# Reading the interface of a minibinder against a GatB/YqeY domain-containing protein

The target is the GatB/YqeY domain-containing protein from *Acidobacteriota bacterium*.

Target sequence: MSIRKRIEEDIKTALRARDKQKTSVLRMLKAGLQAAEIALRSSQKPEVELDDQGAIRVIAAYGKQRRESIISYRDAGREELARKEEAELAVVRNYLPEQLDDGTIRIRVQEAVDATGATSVQDLGAVMQAAMASLRGAAEGRKVQRIARELLSGSD

Starting binder, the first template: GDEEEEEEELEEDLEDFKVLLARLREAVEAFASQPPSFDEPDLRVRKIQGKRIRQLLPDIVTLLERMARRQ

Co-folded model of the target and the binder:
Amino acid sequence: MSIRKRIEEDIKTALRARDKQKTSVLRMLKAGLQAAEIALRSSQKPEVELDDQGAIRVIAAYGKQRRESIISYRDAGREELARKEEAELAVVRNYLPEQLDDGTIRIRVQEAVDATGATSVQDLGAVMQAAMASLRGAAEGRKVQRIARELLSGSD
Amino acid sequence: GDEEEEEEELEEDLEDFKVLLARLREAVEAFASQPPSFDEPDLRVRKIQGKRIRQLLPDIVTLLERMARRQ
């Protein structure tokens, strides 16, 4: 079952459970997926559908926005707003792959460095393309880039 | 048939629109209700709330255009 179809089914379940907050988050995710699919069709064939990897990218972007908001609300002492964002993030997390720890990410990025033959930060783009494809949303792009830059900076 | 599928899609689009509209209303009210402040954390909160408005609008427009085409 595709991630999009899972979200549509989970909306029905949340409605039956009268879980308005979960329903609201899921309808936000659904709208984002629809917008991404429309953009995809405009740039490619009209019959192309958003695959699960594309859906994960949309959902991860929504989650990233929640995480950024949490940090900023807490810095401003707005704890109630931060808690609201955390509740949304908890729903979103169910549709993302489990996030890898930094040690595991480093191993996977090193594998991408080896696979691409990268030797310097000038190769960062190729390493990022390979690493992000391998990780499939299990790590934030910003964290992967930091680790990749660290690994490539240690070589000359 | 086709009429039943189109009616069901319109109903779901309307429910999605209601959620997006409620979120937009909340974001606008939150942005408009921020007291003046030059403290850096408060400025970041204002930026987030403005960004949320900006991010909601394309999705709302997309749904409105889908619903208008079915009229």

Every structure and every outcome below is computed by a prediction model, not measured, so real binding may differ.

## 1. D16->P with P41->S

Q: The binder's D16 lies in helix 1 and its P41 in helix 2. How does the template fare with D16->P and P41->S?

A: The variant scores below the template. D16 forms salt bridges with the target's R27 and K30, while P16 only rests against A31 and Q34. The binder's E12 loses its own salt bridges to R27 and K30, and S41 keeps just a slight touch on A76 where P41 also met D75. The likely cost is lost negative charge opposite two positive residues, though the two substitutions are not separated.

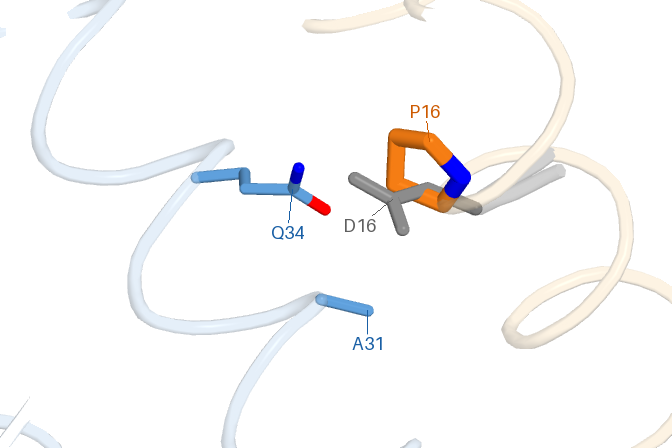
Close-up of D16->P, with the old binder laid onto the new pose: old side chain gray, new one orange, and the target's A31 and Q34 blue. Throughout, dashed lines are the polar contacts of just the one model drawn; a bond that most other predictions lack is treated as absent in the text.

## 2. L20->F with I48->E

Q: Helix 1 now takes L20->F and helix 2 takes I48->E. What does the pair do?

A: It scores far below the template. F20 still covers the target's M28 and A31, just as L20 does. E48 keeps I48's contacts with S69 and S72, adds Y73 and hydrogen-bonds to S69, while the binder's R52 gives up its own hydrogen bond to S69. These contacts do not explain so large a drop, nor show which substitution causes it.

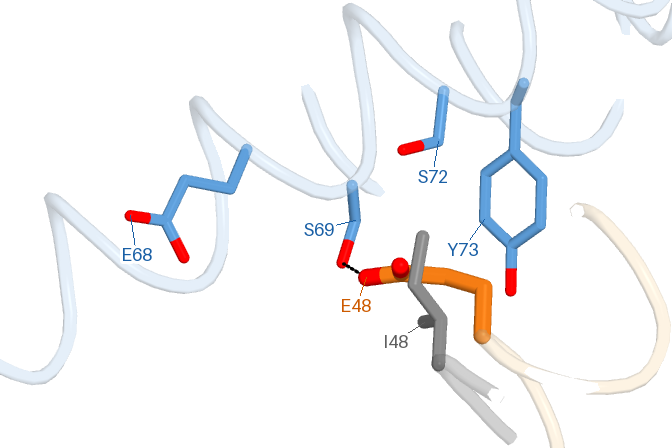
Close-up of I48->E with the target's E68, S69, S72 and Y73.

## 3. R23->Y with I48->N

Q: Position 48 changes again, this time as I48->N, alongside R23->Y in helix 1. Where does this variant land?

A: Level with the template, which stays as it is. R23 hydrogen-bonds to the target's S24 and Y62 and forms a salt bridge with E88; Y23 replaces all that with packing against S24, M28 and E88. N48 hydrogen-bonds to S72 and to the backbone of E68. Perhaps the aromatic ring's broad contact makes up for the lost charge, but the pairing leaves that open.

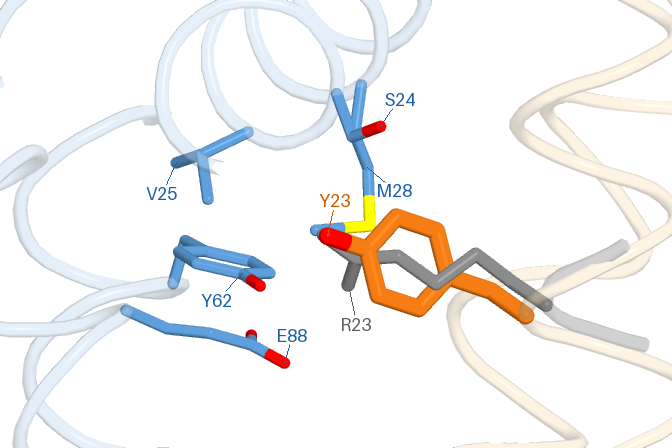
Close-up of R23->Y with the target's S24, V25, M28, Y62 and E88.

## 4. E12->A with L20->R

Q: Both substitutions fall in helix 1: E12->A and L20->R. Do they help or hurt?

A: They hurt: the variant scores below the template. A12 only grazes the target's R27, so E12's salt bridges with R27 and K30 are gone, and the neighboring D16 loses its bridge to K30 as well. R20 still lies on M28 but leaves A31. A plausible reason is charge, since the binder becomes less negative where the target is positive.

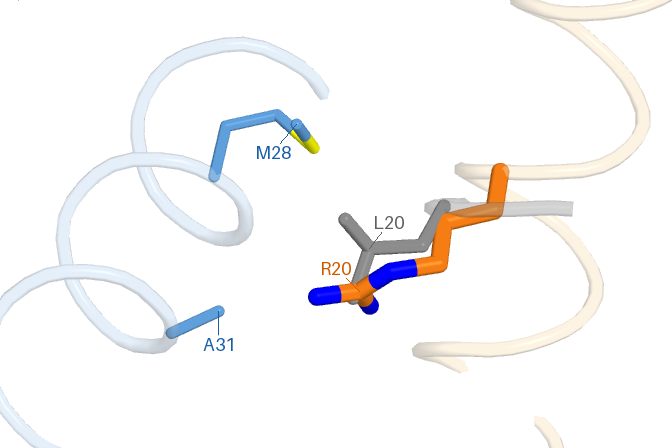
Close-up of L20->R with the target's M28 and A31.

## 5. E26->D with L56->R

Q: E26->D keeps the charge in helix 1, while L56->R adds one in helix 2. What follows?

A: This variant also scores below the template. E26 forms a salt bridge with the target's K84, but D26 finds no steady partner, perhaps because aspartate's side chain is shorter. R56 stays against M28, as L56 does, and the binder's I48 loses its contact with S72. Which substitution matters more cannot be told from the pair.

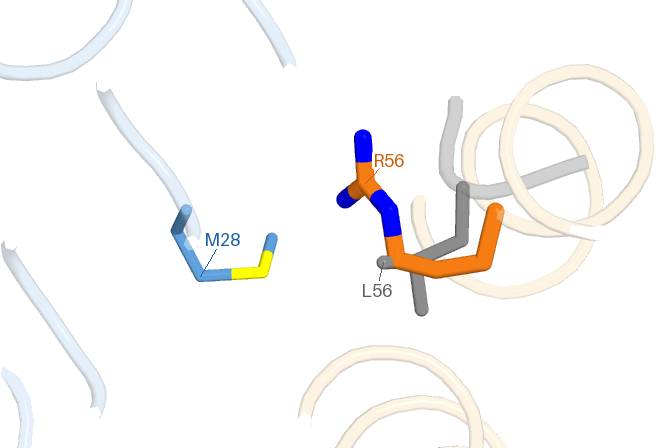
Close-up of L56->R with the target's M28.

## 6. E15->R with D16->H

Q: Two neighboring acids in helix 1 are replaced, by E15->R and D16->H. What is the result?

A: The variant scores below the template. R15 still lies against the target's R27, but now like charges sit close together. H16 shifts to A31, giving up D16's salt bridges with R27 and K30. Swapping negative for positive or largely neutral side chains probably suits this basic patch poorly.

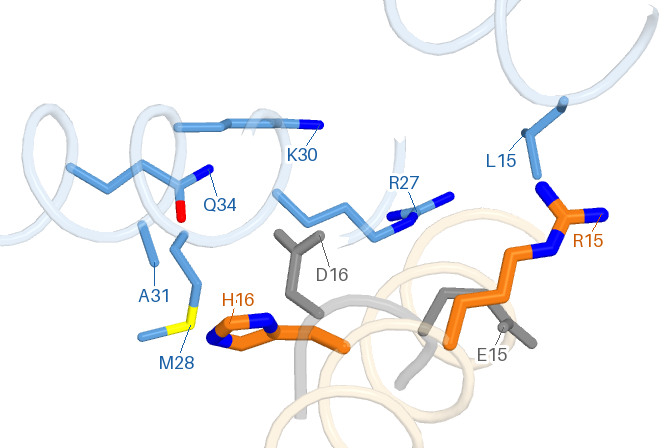
Close-up of D16->H and E15->R with the target's L15, R27, M28, K30, A31 and Q34.

## 7. D13->Q with D16->Q

Q: Can glutamine stand in for aspartate at two places in helix 1, through D13->Q and D16->Q?

A: Not here; the variant scores below the template. Q16 keeps touching the target's R27 and K30, yet both salt bridges disappear. The binder's E15 picks up a bridge to R27, which does not rescue the score. D13 barely reaches Q34 to begin with, and Q13 has no steady contact. The simplest inference is that touching R27 and K30 is not enough without a negative charge.

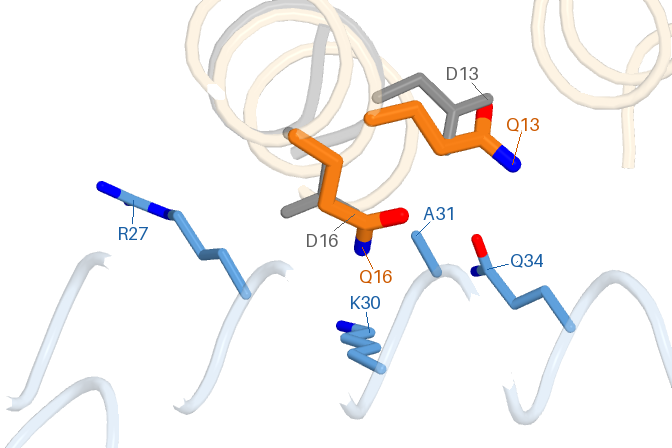
Close-up of D16->Q and D13->Q with the target's R27, K30, A31 and Q34.

## 8. R52->E with D59->Y

Q: In helix 2, R52->E reverses a charge and D59->Y trades a charge for an aromatic ring. How does the template respond?

A: The variant scores above it, so both substitutions are carried forward. R52 sits near the target's like-charged R66, though it also bonds with S69 and E85; E52 instead forms a salt bridge with R66 and hydrogen-bonds to Q65. D59 only grazes A31, G32 and A35, whereas Y59 packs firmly on them and on M28. Better charge matching and a larger nonpolar surface could each contribute, in proportions unknown.

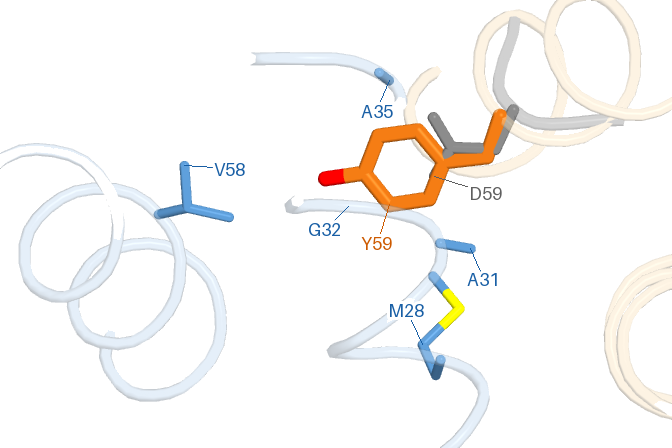
Close-up of D59->Y with the target's M28, A31, G32, A35 and V58.

## 9. R23->L with L63->I

Q: The new template takes R23->L in helix 1 and L63->I in helix 2. What happens now?

A: It falls far below the template. L23 keeps its place on the target's S24 and M28 but loses R23's hydrogen bonds to S24 and Y62 and its salt bridge with E88. I63 only brushes Q34, as L63 does. Leucine's lack of polarity may matter, yet Y23 also gave up those bonds and came out level, so their loss alone does not explain the fall.

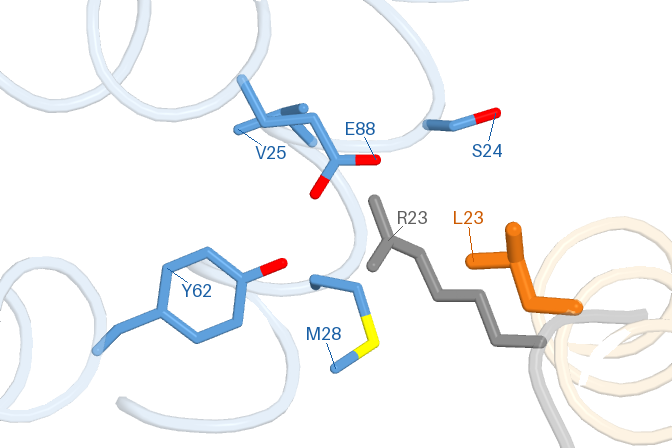
Close-up of R23->L with the target's S24, V25, M28, Y62 and E88.

## 10. E52->S with Q55->R

Q: One of the carried substitutions is revisited with E52->S, next to Q55->R. Does the template move?

A: No, the variant scores about level with it, and E52 stays. S52 keeps the hydrogen bond to the target's Q65 but drops the salt bridge with R66. R55 holds on to M28 and Y62 and gains a hydrogen bond to Q65, though it sits near the like-charged R66. Gains and losses may roughly cancel.

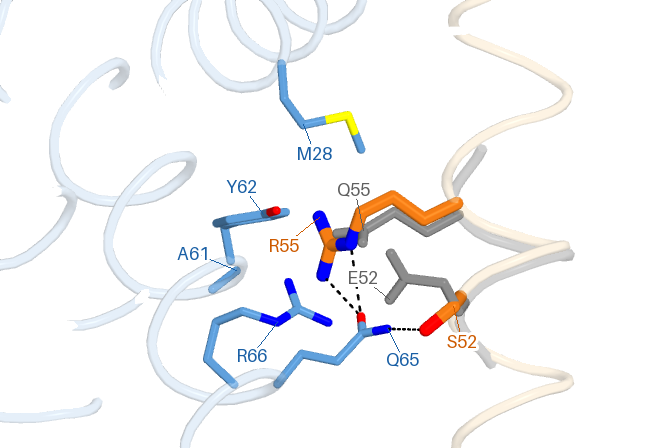
Close-up of Q55->R and E52->S with the target's M28, A61, Y62, Q65 and R66.

## 11. Q49->L with T62->I

Q: Two polar residues of helix 2 turn nonpolar, through Q49->L and T62->I. With what effect?

A: The variant scores above the template, and both substitutions are carried forward. L49 barely touches the target's Y73, no more than Q49 does. I62 packs on A35 and I38, the same pair T62 meets, and a more nonpolar side chain plausibly fits them better. Elsewhere L20 regains M28, and R23 gains a hydrogen bond to the backbone of S24. The credit remains shared.

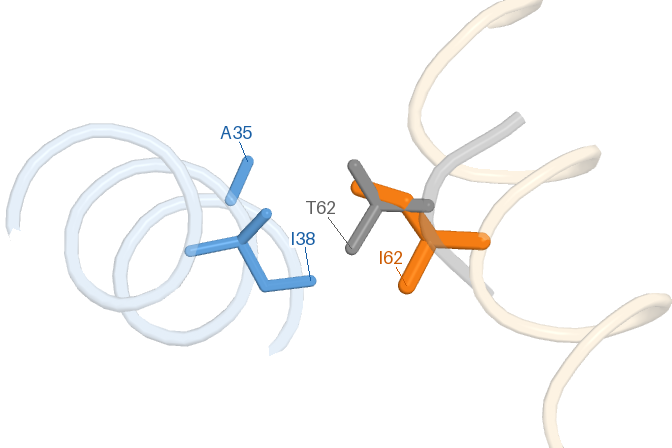
Close-up of T62->I with the target's A35 and I38.

## 12. L20->Y with Q34->I

Q: Next come L20->Y in helix 1 and Q34->I in the loop. Is the template improved?

A: It is not; the variant scores below. Y20 covers the target's M28 and A31 as L20 does. Q34's hydrogen bond to R78 is lost, since I34's side chain cannot form one. The binder's Y59 also loses A35, and R23 its bond to the S24 backbone. The pair does not show which change weighs most.

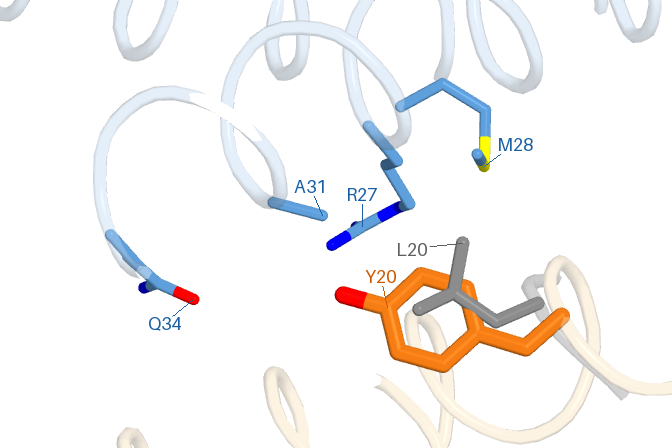
Close-up of L20->Y with the target's R27, M28, A31 and Q34.

## 13. D16->E with Q55->W

Q: D16->E preserves the charge in helix 1, and Q55->W brings a large ring to helix 2. Where does that lead?

A: Below the template. E16 keeps the salt bridge with the target's K30 but loses the one with R27. W55 gains plenty, packing on M28, A61, Y62 and Q65 where Q55 barely touches Q65. Meanwhile R23 loses its hydrogen bond to the S24 backbone and lies near like-charged R66. Extra contact at one position evidently need not raise the predicted score.

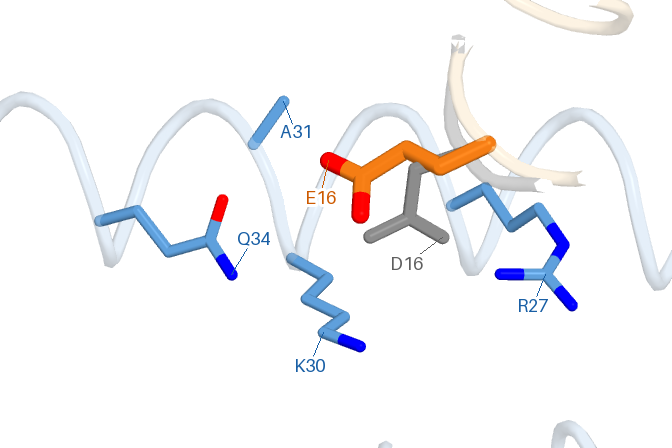
Close-up of D16->E with the target's R27, K30, A31 and Q34.

## 14. E15->A with R44->K

Q: What if E15->A trims helix 1 while R44->K makes a conservative swap in helix 2?

A: The score stays about level, and the template is kept. E15 and A15 alike only graze the target's R27. K44 loses R44's salt bridge with D75 and barely meets S72. As a pair, at least, these substitutions are tolerated, so the bridge to D75 may contribute little.

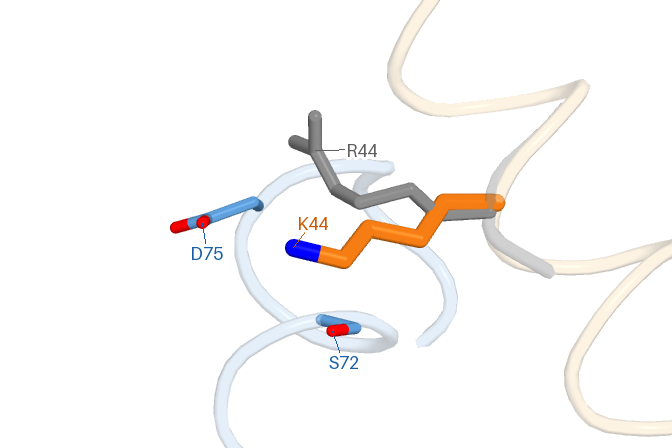
Close-up of R44->K with the target's S72 and D75.

## 15. D13->T with L20->E

Q: Helix 1 receives D13->T and L20->E. Does the interface hold?

A: The variant scores far below the template, and the model no longer places the binder with confidence, so its new contacts cannot be read. In the template, L20 packs on the target's M28 and A31, while D13 barely touches Q34. A negative charge on that nonpolar surface is the likelier problem, though D13->T is not ruled out.

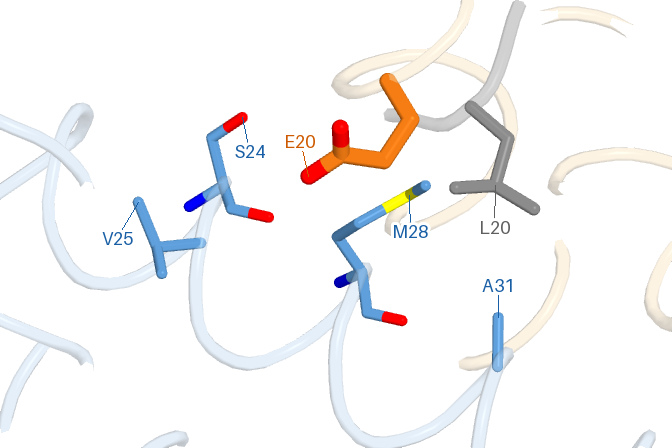
Close-up of L20->E, with the variant laid onto the earlier design's pose, beside the target's S24, V25, M28 and A31.

## 16. L20->Q with K51->F

Q: L20->Q is neutral but polar, and K51->F puts a ring in helix 2. How does this variant compare?

A: It scores far below the template, and the binder shifts on the target. Q20 barely touches M28 and loses A31. F51 packs on Q65 and E68, more than K51 reaches, but E12 and D16 both lose their salt bridges with K30. Polar glutamine is probably a poor match for M28 and A31, although K51->F may share the blame.

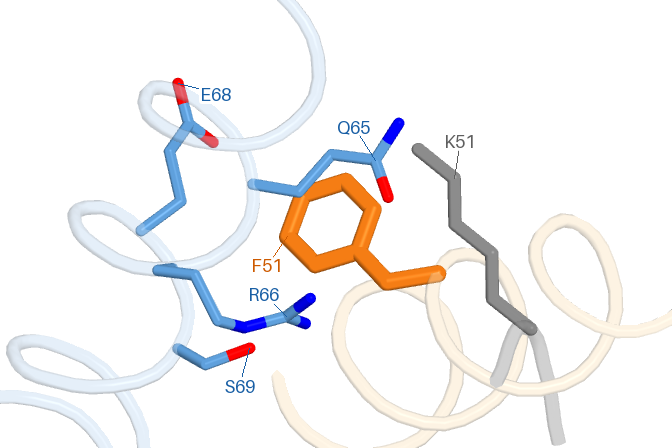
Close-up of K51->F with the target's Q65, R66, E68 and S69.

## The overall best

The best design is the template carrying R52->E, D59->Y, Q49->L and T62->I, and it scores above the start.

Final binder: GDEEEEEEELEEDLEDFKVLLARLREAVEAFASQPPSFDEPDLRVRKILGKEIRQLLPYIVILLERMARRQ

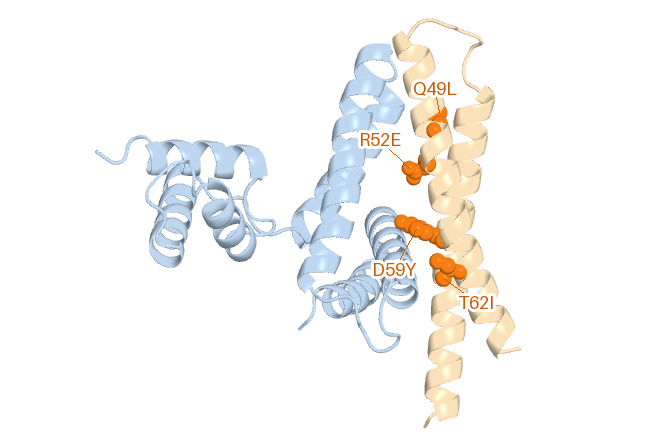
The whole final complex, with the target pale blue, the binder pale orange, and the side chains that differ from the start shown as orange spheres.

## What this target wants from a binder

The predictions favor negative charge in helix 1 facing the target's R27 and K30. D16 is the clearest case: proline, histidine, glutamine and even glutamate all came in variants that scored below, though always with a second substitution. E12 supports the same patch.

Beside it, the target's M28 and A31 favor a nonpolar side chain, and leucine at position 20 was never bettered. Phenylalanine and tyrosine kept its contacts, yet their variants also fell, so nonpolar contact alone may not suffice. In helix 2, tyrosine at 59 and isoleucine at 62 extend this surface toward A35 and I38, each arriving in a pair that scored above.

Position 23 seems to need more than a plain nonpolar side chain: arginine serves, tyrosine came out level, and leucine's variant fell far. Glutamate at 52 matches R66, but serine's level result suggests that this salt bridge is not essential.

What to avoid, on these predictions, is positive charge near R27 and polar or charged replacements for L20. A larger side chain is no safe bet either, as W55 shows. Since every variant carried two substitutions, these remain leads to test one at a time.